User: How does a small helical binder cover a site where methionines, leucines and phenylalanines lie among polar and acidic side chains? Covering nonpolar surface is favorable, but stripping water from a charge is costly. The target is the flagellar assembly protein FliH from Lactobacillales.

Target sequence: MQWLSKSVIKDIQVDGAQNATSIITEVPVIPVTPKTVGEMPDFESLEKKRQFLQEKEAKERLKQEQKEREARMQAEMEQLAQLKEQMLSEAHAQVAQMQEEAQRESEKLKETAYKEAYAKGEKEGYATGFNEGMEQAKQEGQSIVAIARSNVENLLEESQQYVLDKKNEWTQTSVEMAQMLIQKQFELDETTILSVLEPMWLAIEEPDQLLIIRTHPEHFTVINEEMIRRKAEIPNFRYAILKEQNYTPYQVEVESDEMLLTFNLEEELQQFLEQLKKDEANHEL

Starting minibinder: GVEEIEAAMEAAKQQAKDLLAKKKSGEVDAFSQEATHRMGAIFLEVRRLGIMLQKEKKREARAAS

Advisor: The binder sets two helices and their connecting loop against a mostly helical site. Its residues run from 1 to 65, so higher numbers belong to the target. All structures and binding changes here are computed predictions, with nothing measured. Each mutant is compared with the template, the best design up to that point.

User: What does A30->W do in the loop?

Advisor: Predicted binding is essentially unchanged. Alanine only grazes the target's M177, whereas tryptophan rests against W170 and S174, and the binder shifts its pose. The new contacts bring no net advantage, so the starting design remains the template.

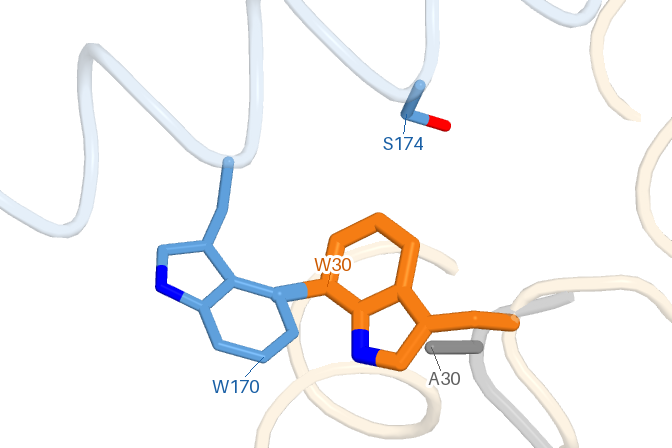
A30->W beside target W170 and S174, with the old side chain gray, the new one orange and target residues blue. The close-ups each come from a single predicted structure, whose polar contacts are dashed; the description keeps to bonds found in a majority of the models.

User: And I51->K, in the second helix?

Advisor: This mutant is predicted to bind worse. Isoleucine lightly touches a nonpolar patch made of P199, M200, A203 and L261. The lysine mutant cannot be placed reliably, so its contacts are unknown, but a charge is probably unwelcome among those residues. I51 stays.

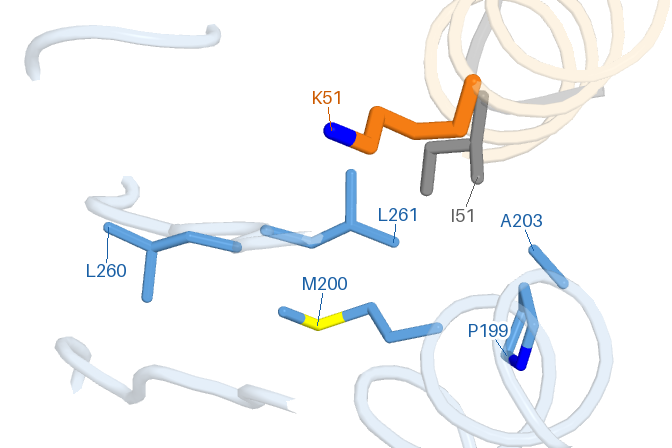
I51->K laid onto the template's pose, near target P199, M200, A203 and L261.

User: How does R47->W fare, one turn back along that helix?

Advisor: The modelled interface improves greatly. Arginine lies against M200 and F263, hydrogen-bonds to the V196 backbone and forms a salt bridge with E268. Tryptophan gives up the salt bridge and fits against V196, P199, M200, F263 and E268. A broad, uncharged ring seems to suit this largely nonpolar pocket better than a flexible cation. This mutant becomes the template.

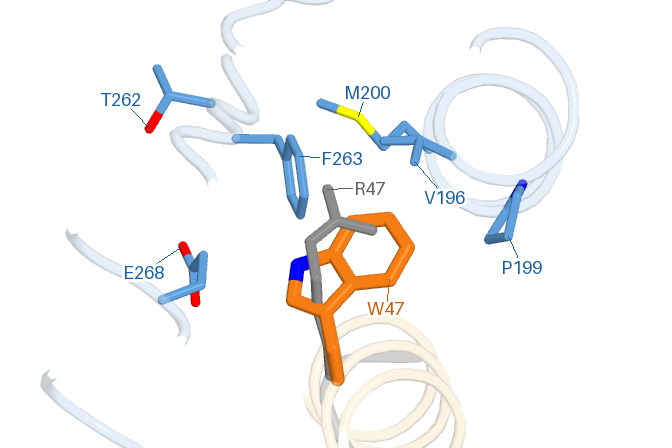
R47->W among target V196, P199, M200, F263 and E268.

User: What about F43->V + K55->L, both in the second helix?

Advisor: The pair underperforms badly in silico. F43 nestles among I182, L265, E268, L269 and F272, while K55 touches A203 and hydrogen-bonds to the L202 backbone. No trustworthy pose emerges for the mutant. Valine could leave a cavity where the ring sits, and leucine's side chain cannot make the hydrogen bond, but this mutant cannot separate those effects. Neither edit is kept.

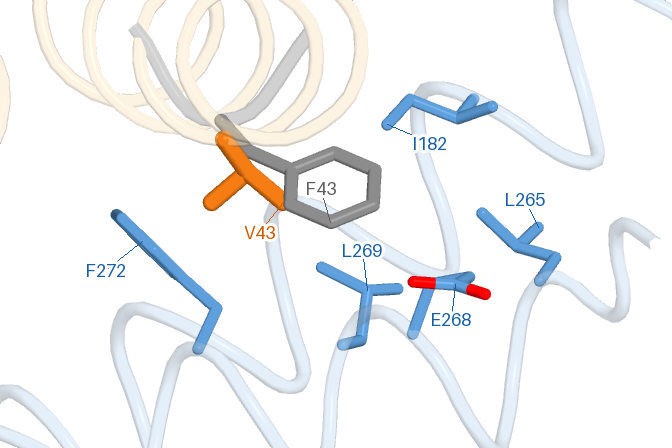
F43->V laid onto the template's pose, with target I182, L265, E268, L269 and F272.

User: In the first helix, what comes of K23->I?

Advisor: Predicted binding is improved. Lysine's hydrogen bond to S174 gives way to a nonpolar contact between isoleucine and M177, and the binder resettles. Its L20 moves from T171 to S174 and M177, and K17 reaches E280, while A30 leaves W170 and F31 leaves M177. The gain may reflect both the new contact and this rearrangement. I23 joins W47 in the template.

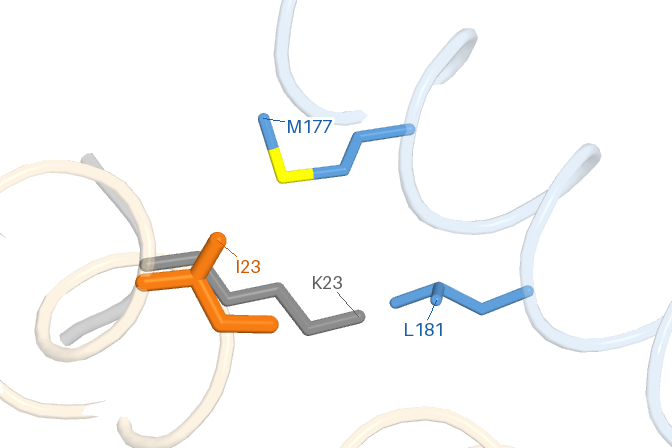
K23->I near target M177 and L181, with the old binder laid onto the new pose.

User: What happens with F43->L + W47->K?

Advisor: It is far inferior by the score. In the template, F43 now also reaches F186 and F263, and W47 hydrogen-bonds to the V196 backbone while filling its pocket. The mutant's placement is too uncertain to give contacts. Removing both rings plausibly hollows out the interface, and lysine adds a charge that is costly to bury, though each edit's share is unknown. The template keeps both rings.

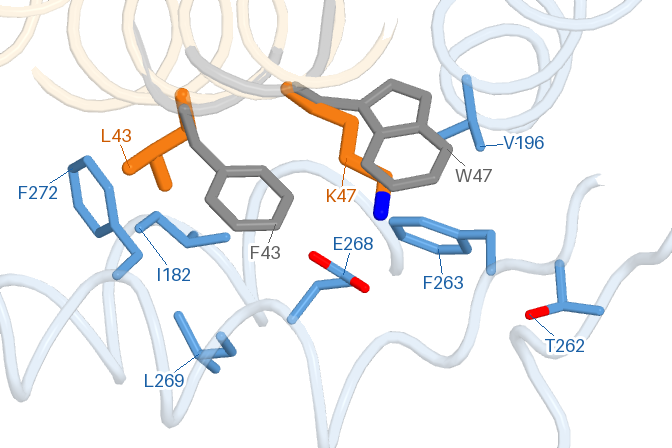
F43->L + W47->K laid onto the template's pose, among target I182, V196, F263, E268, L269 and F272.

User: And M39->F, earlier in the second helix?

Advisor: Predicted binding is sharply reduced. Both side chains meet A178, L181 and I182, so the contacts do not explain the drop. Perhaps flexible methionine follows the target helix in a way that a rigid ring cannot. M39 is retained.

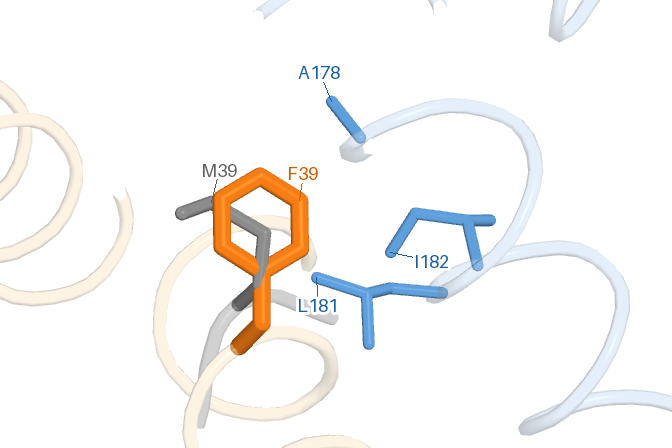
M39->F against target A178, L181 and I182.

User: How about K55->M?

Advisor: It is about level with the template by the score. Lysine touches A203 and, in this template, hydrogen-bonds to its backbone. Methionine trades that bond for contact with M259 while staying against A203; elsewhere, K17 loses E280. The hydrogen bond therefore looks replaceable, which hints that F43->V is the costlier half of F43->V + K55->L. K55 stays.

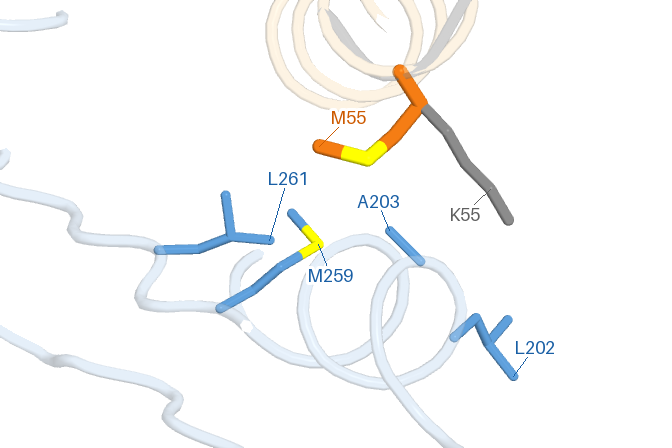
K55->M near target L202, A203, M259 and L261.

User: Back at position 23, what does I23->M give?

Advisor: The modelled interface holds about steady. Methionine keeps isoleucine's contact with M177 and extends to L181, while K17 again loses E280. Either nonpolar side chain appears adequate here, and the template keeps I23.

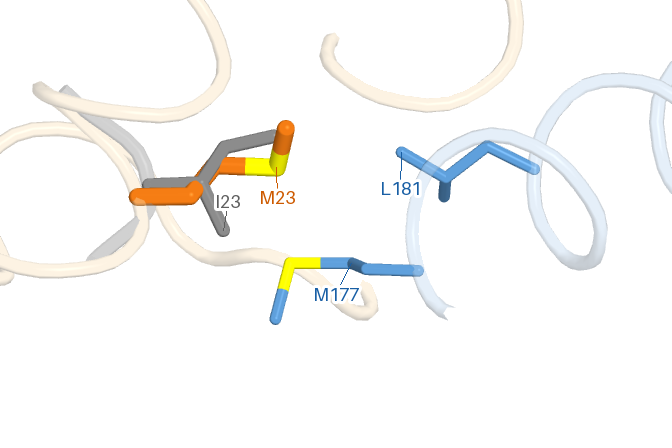
I23->M beside target M177 and L181.

User: What about K13->R + A30->F, in the first helix and the loop?

Advisor: This mutant outperforms the template in silico. K13 touches and hydrogen-bonds to Q275; arginine lies along Q275 and L276 and forms a salt bridge with D279, which K17 gives up. In the loop, alanine just brushes L181, whereas phenylalanine covers M177, M180 and L181. The binder's K24 also gains hydrogen bonds to S174 and the W170 backbone.

Either edit could supply the gain. Since A30->W is neutral in the starting design, a ring at position 30 is no guarantee by itself. Both edits enter the template.

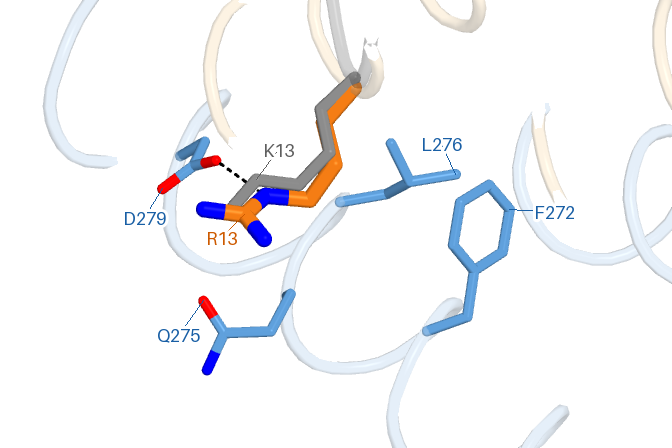
K13->R with target F272, Q275, L276 and D279.

User: How does K17->L + W47->H compare, with an edit in each helix?

Advisor: Predicted binding is about the same. Lysine touches E280, and leucine adds L276 and D279. Histidine preserves tryptophan's backbone hydrogen bond and its contacts with V196, M200 and F263, but loses E268. A smaller ring that can donate a hydrogen bond may suffice, although the two edits could also offset each other. The template stands.

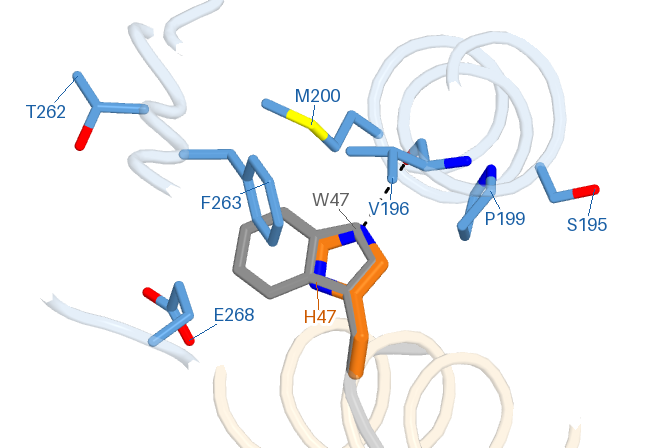
W47->H among target V196, P199, M200, F263 and E268.

User: And K17->L + L44->I?

Advisor: It performs much like the template in silico. L17 again adds L276 and D279 to the E280 contact, and R13 settles against D279. In the second helix, L44 touches S195 and V196, while isoleucine reaches only S195. Neither pairing shows a benefit from L17, perhaps because much of the surface it covers is acidic. Neither edit is carried forward.

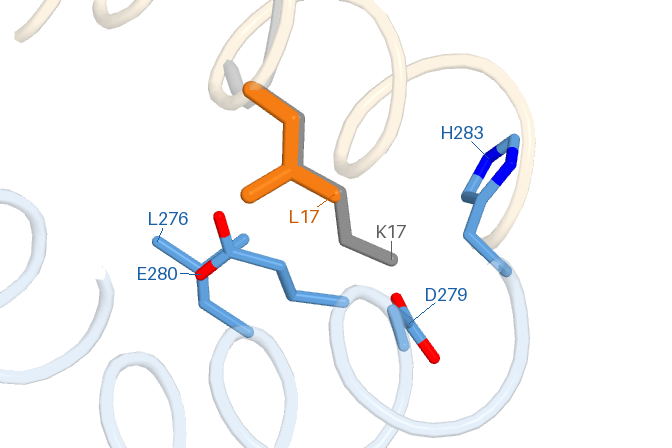
K17->L near target L276, D279, E280 and H283.

User: What is the result of L20->F + V46->N, in the first and second helices?

Advisor: The modelled interface deteriorates. L20 sits against S174, M177 and A178; phenylalanine exchanges M177 for W170. Asparagine touches F272 as valine does, but brings a polar amide to that ring. Elsewhere, R13 and A16 gain F272 and K17 forms a salt bridge with E280, while A16 loses L276, K24 eases off S174 and F43 loses F186. Extra bulk at 20, polarity at 46, or both could be responsible. L20 and V46 remain.

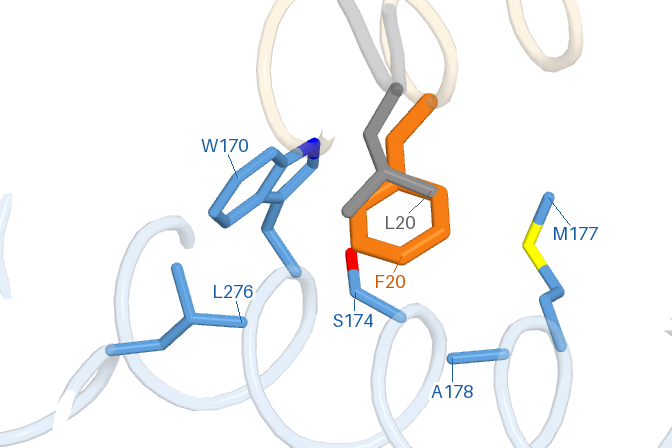
L20->F with target W170, S174, M177, A178 and L276.

User: What does H37->R do, early in the second helix?

Advisor: Predicted binding is effectively unchanged. Histidine and arginine both merely skim Q185, suggesting that this position contributes little to the interface. H37 stays.

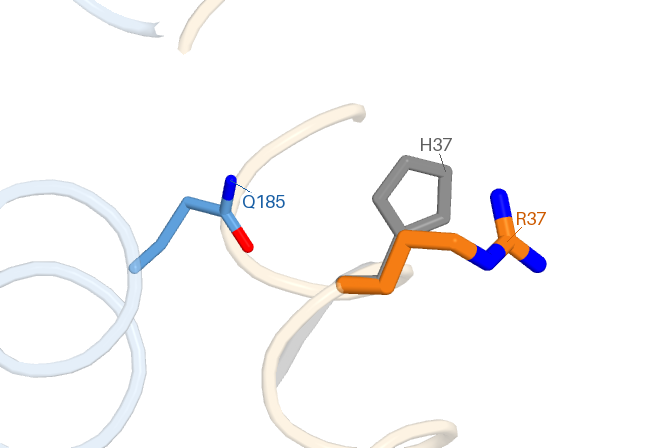
H37->R beside target Q185.

User: Which design ranks highest overall?

Advisor: The current template, carrying K13->R + K23->I + A30->F + R47->W. It is predicted to bind far better than the starting design, and its interface is modelled with confidence.

Final sequence: GVEEIEAAMEAARQQAKDLLAKIKSGEVDFFSQEATHRMGAIFLEVWRLGIMLQKEKKREARAAS

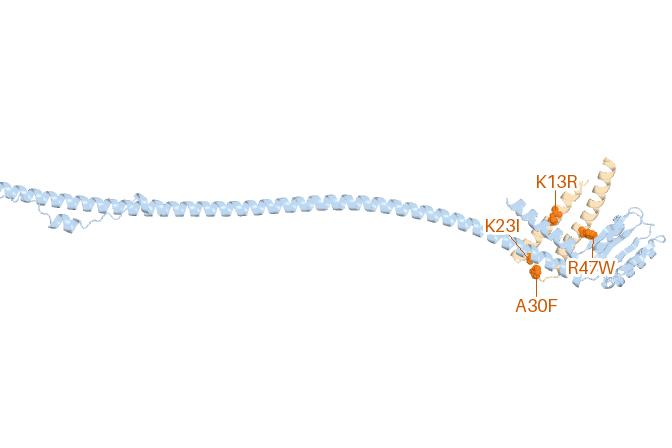
The whole final complex, with the target pale blue, the binder pale orange and side chains that differ from the start as orange spheres.

User: So what does this target want from a binder?

Advisor: The predictions favor an aromatic core on the second helix. F43 fills the hollow around the target's I182, L269 and F272, although its smaller replacements appear only in paired edits. Position 47 favors an uncharged ring against V196, M200 and F263: tryptophan gives the largest predicted gain, and histidine may also serve. Aliphatic M39, L44, V46 and I51 surround this core.

Facing the target helix that bears M177 and L181, the favored design has leucine at 20, isoleucine or methionine at 23, and phenylalanine at 30, whose contribution cannot be separated from that of R13. Positive charges fit where they find polar partners, as R13 does with D279 and K24 with S174. Positions 17, 37 and 55 look more permissive.

The predictions argue against lysine at 23 or 51, a long cation at 47 and phenylalanine at 39. On the weaker evidence of paired edits, they also discourage shrinking F43, enlarging L20 or making V46 polar. Added nonpolar contact is often neutral here, so each side chain's shape needs to suit the patch it covers.